# Designing a minibinder for an HMA domain-containing protein

The target is an HMA domain-containing protein from Actinomycetota.

Target sequence: MSTSFVVEEAGCESCAALVRESLEPLGTVESVEIDEAADVSRVVLSGAVTEAEVGAALAEASEGVGHAYRVRPGSWSD

Starting binder sequence: SRRLKRELKRHVEEIKRRLLREYRGKLTSLELEVRDGEPLKVRIRIKVRGEPARPYNFAVEDFGDFEFLENFVEFMVRLRARR

Structure prediction before any mutation:
């Protein structure tokens, strides 16, 4: 089962790498596509995962790097 | 720019030494290499005890400030050292 969503404040390669690493414990990260102009990363993740779990993982990653990574409201699609 | 490259090289050497000392026992090797080019990049190779080494290659303009490098490595050590 694949889930897709958009991560705000993650429009660069280093941010996308951190997002990918933070989400790997939750499921298989199938892709992370960077949209630099929009300052987001578009993520496809497989596994049984909830928006709340992803939000928590992103919040933990945010504490380490001075960004506020979060799932863009309305972007969650499963 | 030559000035940016020089400052970046100084910074990566400082954080490499500090991180290897601070995380002795968990971080077994850390390579931070400033690579010439347009864009200027930093190659990162992180070896955490019990895990395969992981490489990363980031353009300088993508990570905003040099503190990102230290924070990224610290996060990876915490994430992987408990696996």

Every structure and outcome here is a computed prediction, and no binding has been measured.

## The second helix and third strand

What does leucine in place of Arg80 do in the binder's second helix? It gives a far better predicted binder, which becomes the parent sequence. The starting design has no reliable placement on the target, whereas this one docks with Leu80 just grazing target Glu21. So slight a contact does not explain the gain.

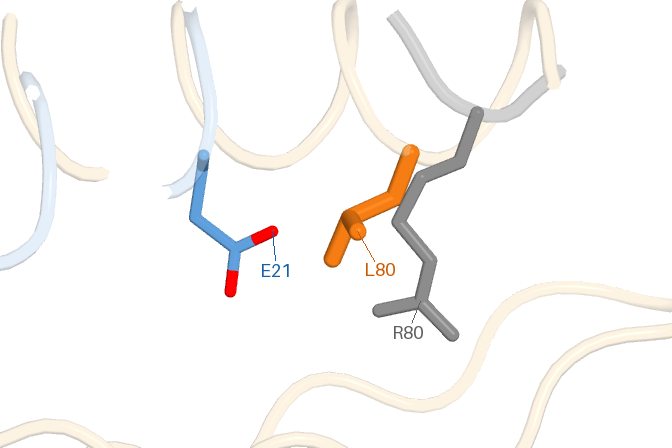
Leucine in place of Arg80 beside target Glu21, with the old side chain gray, the new one orange and target residues blue. In every panel, a dashed line is a polar contact in that particular model; the text goes by what most predictions agree on, which may be fewer bonds.

How does aspartate in place of Tyr56, on the binder's third strand, fare? It is predicted to destabilize the complex greatly and is dropped. Tyr56 rests against target Ala17 and Glu21 and hydrogen-bonds to the latter, while the variant finds no dependable pose. A short, negative side chain probably loses the packing and repels the glutamate.

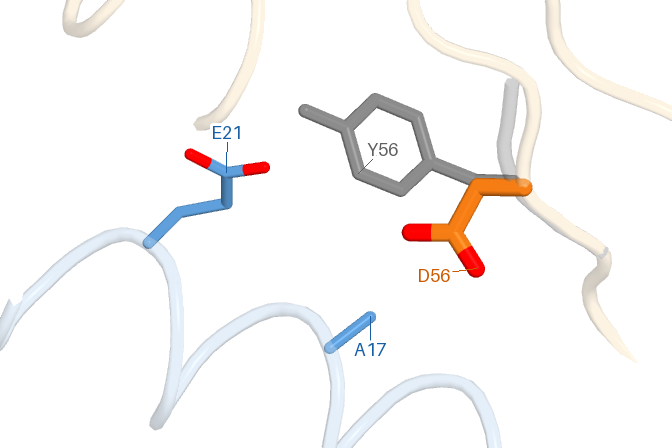
Aspartate in place of Tyr56, overlaid on the parent's pose, with target Ala17 and Glu21.

What follows from lysine in place of Glu22 in the binder's first helix, with isoleucine in place of Ala81 and alanine in place of Arg82 in its second? The set is computed to be highly unfavorable and is discarded. Docking becomes uncertain. Of the original residues, only Arg82 has a steady contact, a salt bridge to target Glu60, so its loss is a plausible cause.

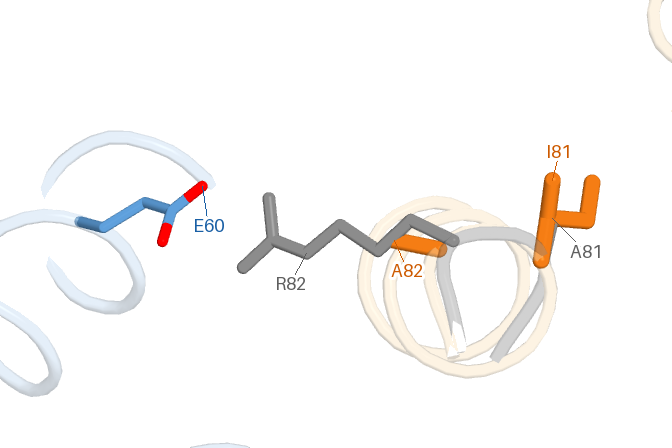
Alanine in place of Arg82 and isoleucine in place of Ala81, overlaid on the parent's pose, with target Glu60.

What about tyrosine in place of Phe68, in the binder's second helix? This is a poorer predicted binder, so the parent sequence stays. Phenylalanine lies against target Cys15, Val65 and His67, while tyrosine meets Gly64, Val65 and Gly66. Binder Asn71 trades target Val65 for packing and a backbone hydrogen bond at Gly64, and binder Phe75 loses touch with both. The added hydroxyl seems to disturb the fit along this target loop.

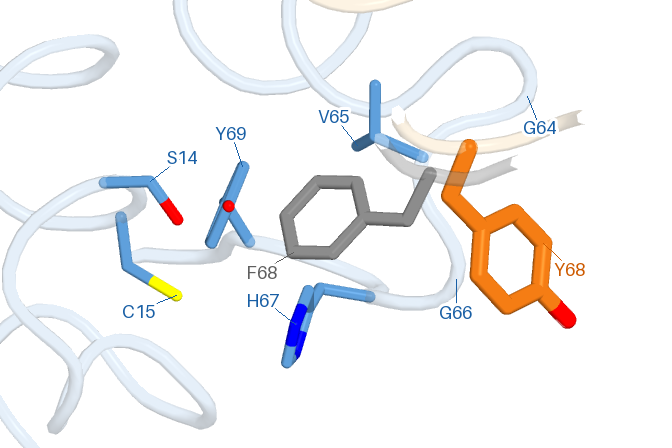
Tyrosine in place of Phe68, with target Cys15 and Gly64 through His67.

How does the complex respond to proline in place of Arg83, at the binder's tail? It is predicted to be strongly destabilized, and arginine is kept. Arg83 holds target Glu21 through a salt bridge and a hydrogen bond to its backbone. Proline has neither a positive charge nor a hydrogen-bond donor, which may be why the variant cannot be placed reliably.

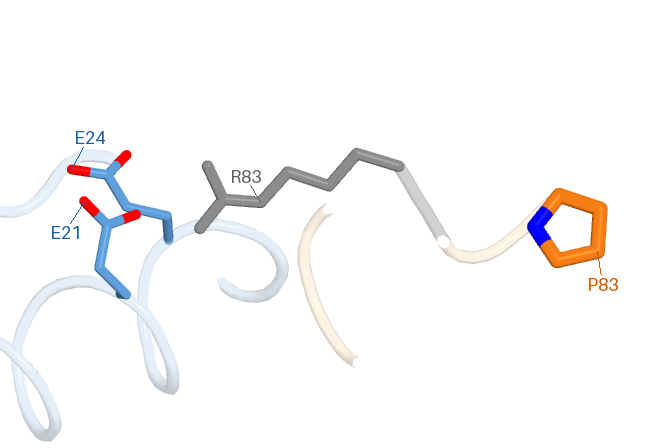
Proline in place of Arg83, overlaid on the parent's pose, with target Glu21 and Glu24.

What happens with lysine in place of Phe68, valine in place of Leu80 and asparagine in place of Arg82, all in the binder's second helix? The result is a much poorer predicted binder and is set aside. No clear pose remains. The trial removes a ring from beside target Val65, a light touch on Glu21 and the salt bridge to Glu60, and their effects cannot be separated.

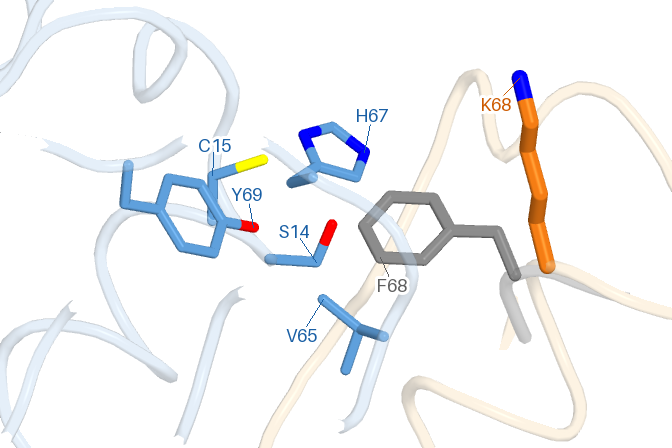
Lysine in place of Phe68, overlaid on the parent's pose, with target Cys15, Val65 and His67.

## Around target Leu18 and Glu21

What comes of tyrosine in place of Arg54 on the binder's third strand, valine in place of Met76 in its second helix and tyrosine in place of Arg83 at its tail? Together they are computed to be very unfavorable, and none is kept. All three original residues reach target Glu21, Arg54 only faintly, and Met76 also covers target Ala17 and Leu18. The variant has no settled position, perhaps because it sheds positive charge near the glutamate and shortens a packing side chain.

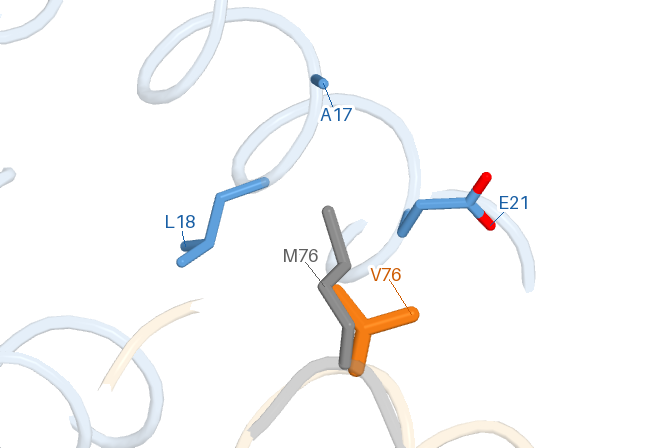
Valine in place of Met76, overlaid on the parent's pose, with target Ala17, Leu18 and Glu21.

How does the binder's second helix take methionine in place of Phe75, phenylalanine in place of Leu80 and glutamine in place of Arg82? This is a far poorer predicted binder and goes no further. Phe75 spans target Leu18, Glu60, Ala61, Gly64 and Val65, whereas the variant does not dock convincingly. Losing that ring, adding bulk near target Glu21 and giving up the Glu60 salt bridge could each contribute.

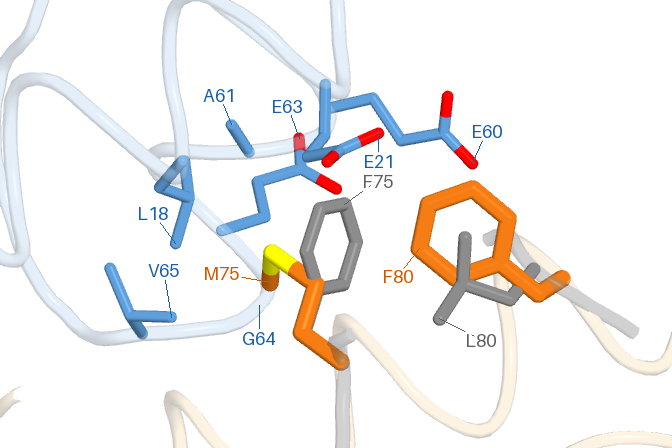
Methionine in place of Phe75 and phenylalanine in place of Leu80, overlaid on the parent's pose, with target Leu18, Glu21, Glu60 and Val65.

What is the effect of arginine in place of Asp62 in a binder loop, with lysine in place of Phe75 and leucine in place of Met76 in the second helix? The trio is predicted to stabilize the complex and enters the parent sequence. Lys75 lies along target Leu18, Ala61, Glu63 and Val65 and adds hydrogen bonds to the backbone of Glu60 and Glu63. Its carbon chain apparently stands in for the ring while its amine meets carbonyls at the end of a target helix.

Binder Leu76 keeps target Leu18 and Glu21 but loses Ala17, and binder position 62 still makes no lasting contact. Binder Phe68 moves from target Cys15 and His67 to Gly64 and Gly66, while binder Asn71 exchanges packing on target Val65 for a hydrogen bond to the Gly64 backbone. No substitution can be credited alone.

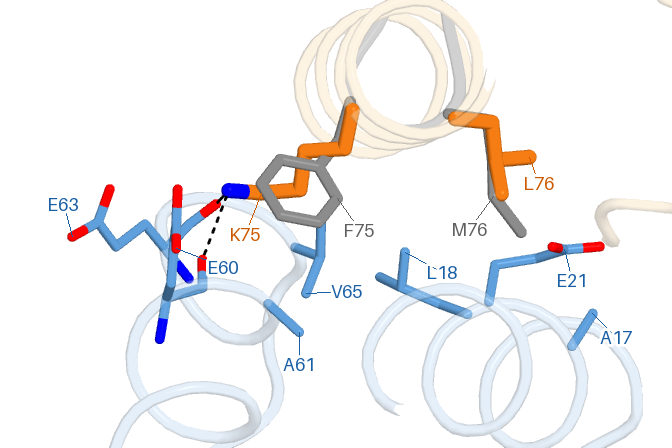
Lysine in place of Phe75 and leucine in place of Met76, with target Leu18, Glu21, Glu60 and Glu63.

What does lysine in place of Glu22, in the binder's first helix, do by itself? It is computed to be about neutral and is not adopted. Neither side chain steadily touches the target. Although the parent sequence has changed, this suggests that the earlier loss involving this substitution came from binder position 81 or 82.

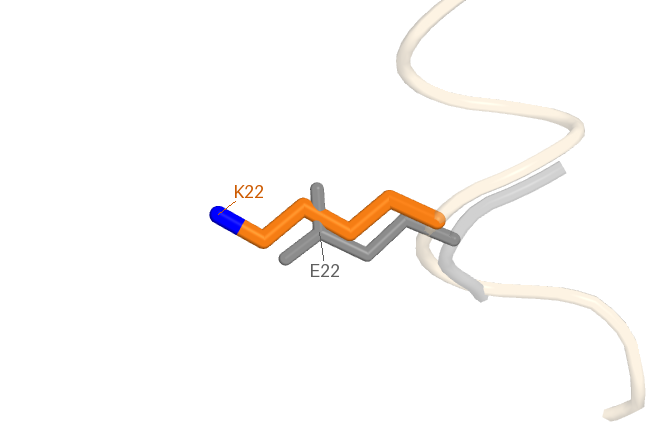
Lysine in place of Glu22, with no target residue near enough to draw.

How do leucine in place of Arg54 and histidine in place of Tyr56 on the binder's third strand fare with threonine in place of Leu79 in its second helix? They are predicted to destabilize the complex severely and are dropped. Each original residue meets target Glu21, with Tyr56 also against target Ala17 and Leu79 against target Ser22. The variant's placement is unreliable, possibly because smaller side chains cover this target helix poorly.

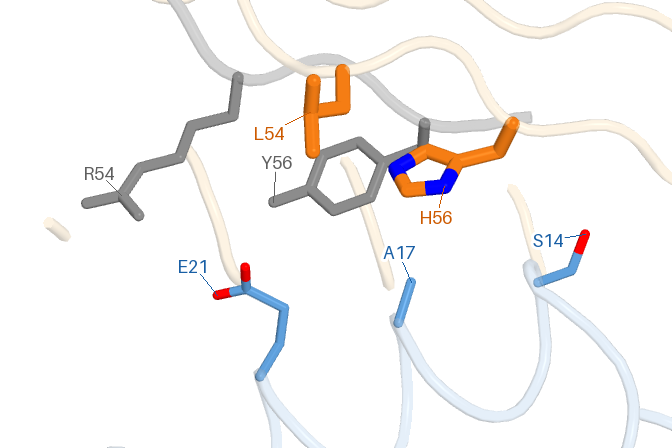
Histidine in place of Tyr56 and leucine in place of Arg54, with target Ser14, Ala17 and Glu21.

What if the binder's second helix carries asparagine in place of Lys75, lysine in place of Leu76 and lysine in place of Leu80? A much poorer predicted binder results, and the parent sequence stands. There is no longer a trustworthy pose. Asparagine is probably too short to reproduce the backbone hydrogen bonds to target Glu60 and Glu63, while the lysines put charge where leucine covered target Leu18 or brushed Glu21.

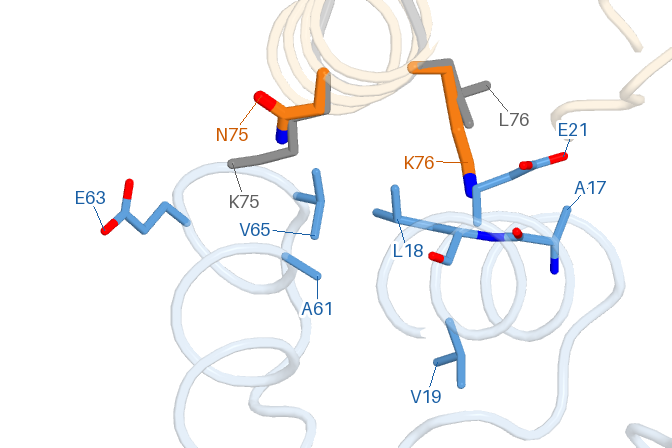
Asparagine in place of Lys75 and lysine in place of Leu76, overlaid on the parent's pose, with target Leu18, Glu21 and Glu63.

## The target loop around Val65

What results from glutamate in place of Thr28 on the binder's first strand, lysine in place of Phe58 on its third and leucine in place of Phe68 in its second helix? The combination is computed to be favorable and becomes the parent sequence. Position 28 has no steady contact either way, and Lys58 meets target Ser14 as phenylalanine did. Leu68 retains target Val65 but gives up Gly64 and Gly66. These contacts offer no clear reason for the gain.

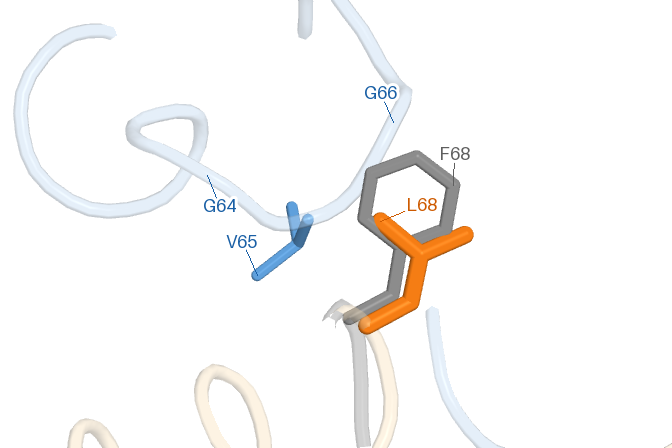
Leucine in place of Phe68, with target Gly64, Val65 and Gly66.

What about glutamine in place of Asn57 on the binder's third strand, asparagine in place of Leu68 in its second helix and lysine in place of Arg83 at its tail? This is a poorer predicted binder and is not kept. Gln57 only skims target Glu13 and Ser14, losing the hydrogen bond to Glu13. Asn68 still meets target Val65, though as a polar partner for a nonpolar residue. Lys83 preserves the salt bridge to target Glu21, but loses the backbone hydrogen bond and the packing on Glu24. Several small losses may add up.

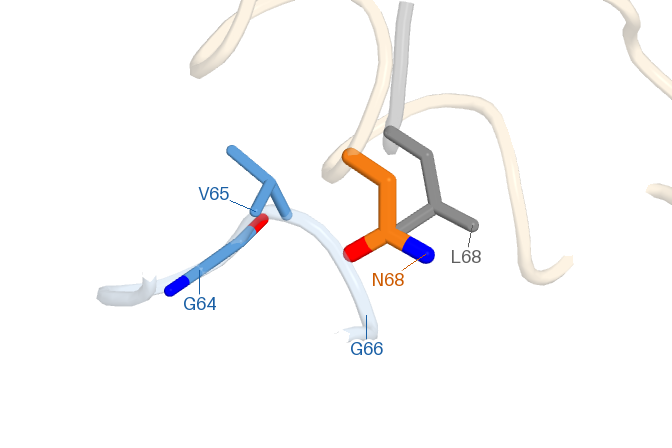
Asparagine in place of Leu68, with target Gly64, Val65 and Gly66.

## The target helix from Ser14 to Glu24

How does lysine in place of Tyr56 fare on the binder's third strand? It is computed to be strongly unfavorable, so tyrosine stays. Lysine could in principle pair with target Glu21, yet no dependable pose emerges. Since aspartate fares similarly, the position probably relies on the ring's packing against target Ala17 and Glu21 and on its hydrogen bond, more than on charge.

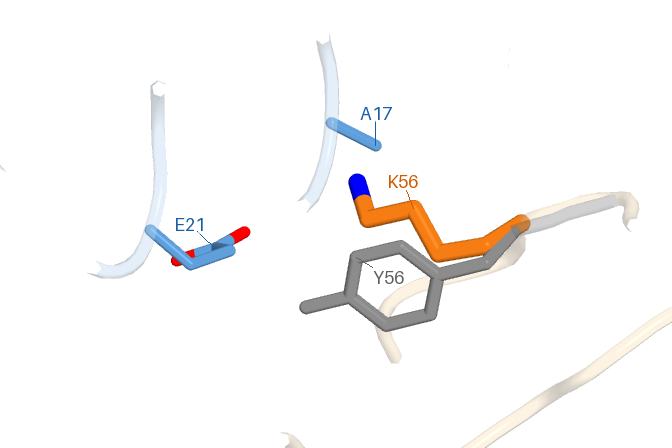
Lysine in place of Tyr56, overlaid on the parent's pose, with target Ala17 and Glu21.

What follows from phenylalanine in place of Arg54 and glutamate in place of Tyr56 on that strand, plus phenylalanine in place of Leu80 in the second helix? They are predicted to destabilize the complex greatly and are discarded. Both strand positions let go of the target, ending the tyrosine's contacts and the salt bridge that Arg54 makes to target Glu21 in this parent sequence. Phe80 leans on that glutamate, and the binder shifts, gaining contacts at target Val65 and Gly66 while losing others at Glu13, Ser14 and Glu21. The loop contacts apparently cannot make up for those lost along the helix.

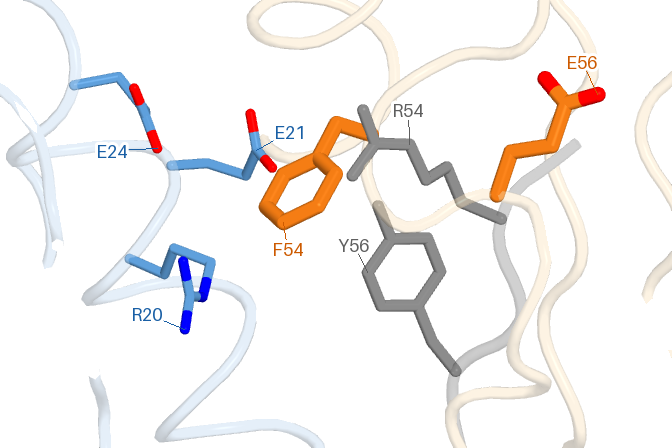
Glutamate in place of Tyr56 and phenylalanine in place of Arg54, with the parent overlaid on the new pose beside target Arg20, Glu21 and Glu24.

What happens with glutamine in place of Lys58 on the binder's third strand, methionine in place of Leu79 in its second helix and valine in place of Arg83 at its tail? The variant is a far poorer predicted binder and is set aside. Gln58 swaps packing on target Ser14 for a hydrogen bond, and Met79 reaches target Leu18 as well as Glu21 and Ser22. However, Val83 loses target Glu21 and Glu24, and binder Arg82 parts from target Glu60. The lost salt bridges likely outweigh the new contacts.

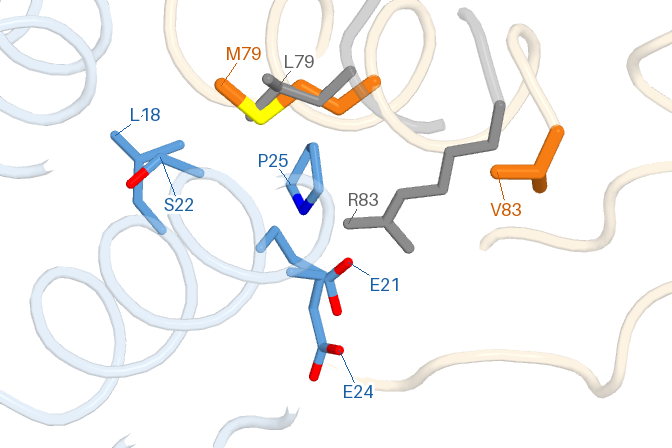
Methionine in place of Leu79 and valine in place of Arg83, with target Leu18, Glu21, Ser22 and Glu24.

## The whole interface

The best design carries forward Glu28, Lys58, Arg62, Leu68, Lys75, Leu76 and Leu80. It is a far better predicted binder than the start, with a confidently modelled interface.

Final binder sequence: SRRLKRELKRHVEEIKRRLLREYRGKLESLELEVRDGEPLKVRIRIKVRGEPARPYNKAVERFGDFELLENFVEKLVRLLARR

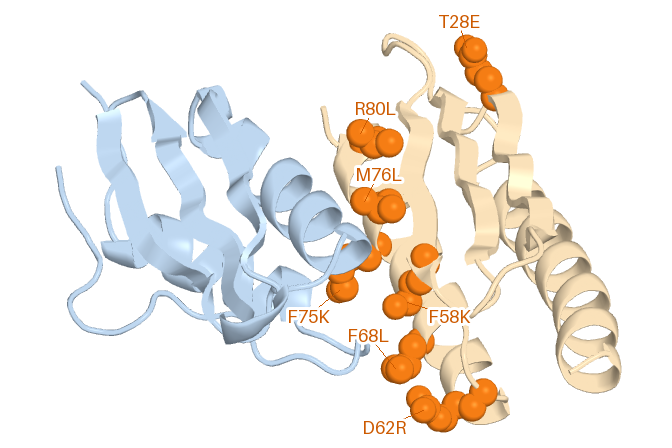
The final complex, with the target pale blue, the binder pale orange and side chains that differ from the start as orange spheres.

The predictions favor a binder that surrounds target Glu21 with tyrosine at position 56 and arginines at 54 and 83, and offers Arg82 to target Glu60. Nonpolar binder residues supply the packing: Phe72 and Leu76 on target Leu18, Leu79 on target Glu21 and Ser22, and Leu68 on target Val65. Hydrogen bonds run from binder Lys75 and Asn71 to the target backbone at Glu60, Glu63 and Gly64, and from binder Asn57 to target Glu13. Single substitutions directly support Tyr56, Arg83 and leucine over arginine at 80, while the other preferences rest on grouped substitutions or modelled contacts.

The predictions disfavor either charge at binder position 56, tyrosine or other polar residues at 68, and variants that give up Arg82 or Arg83.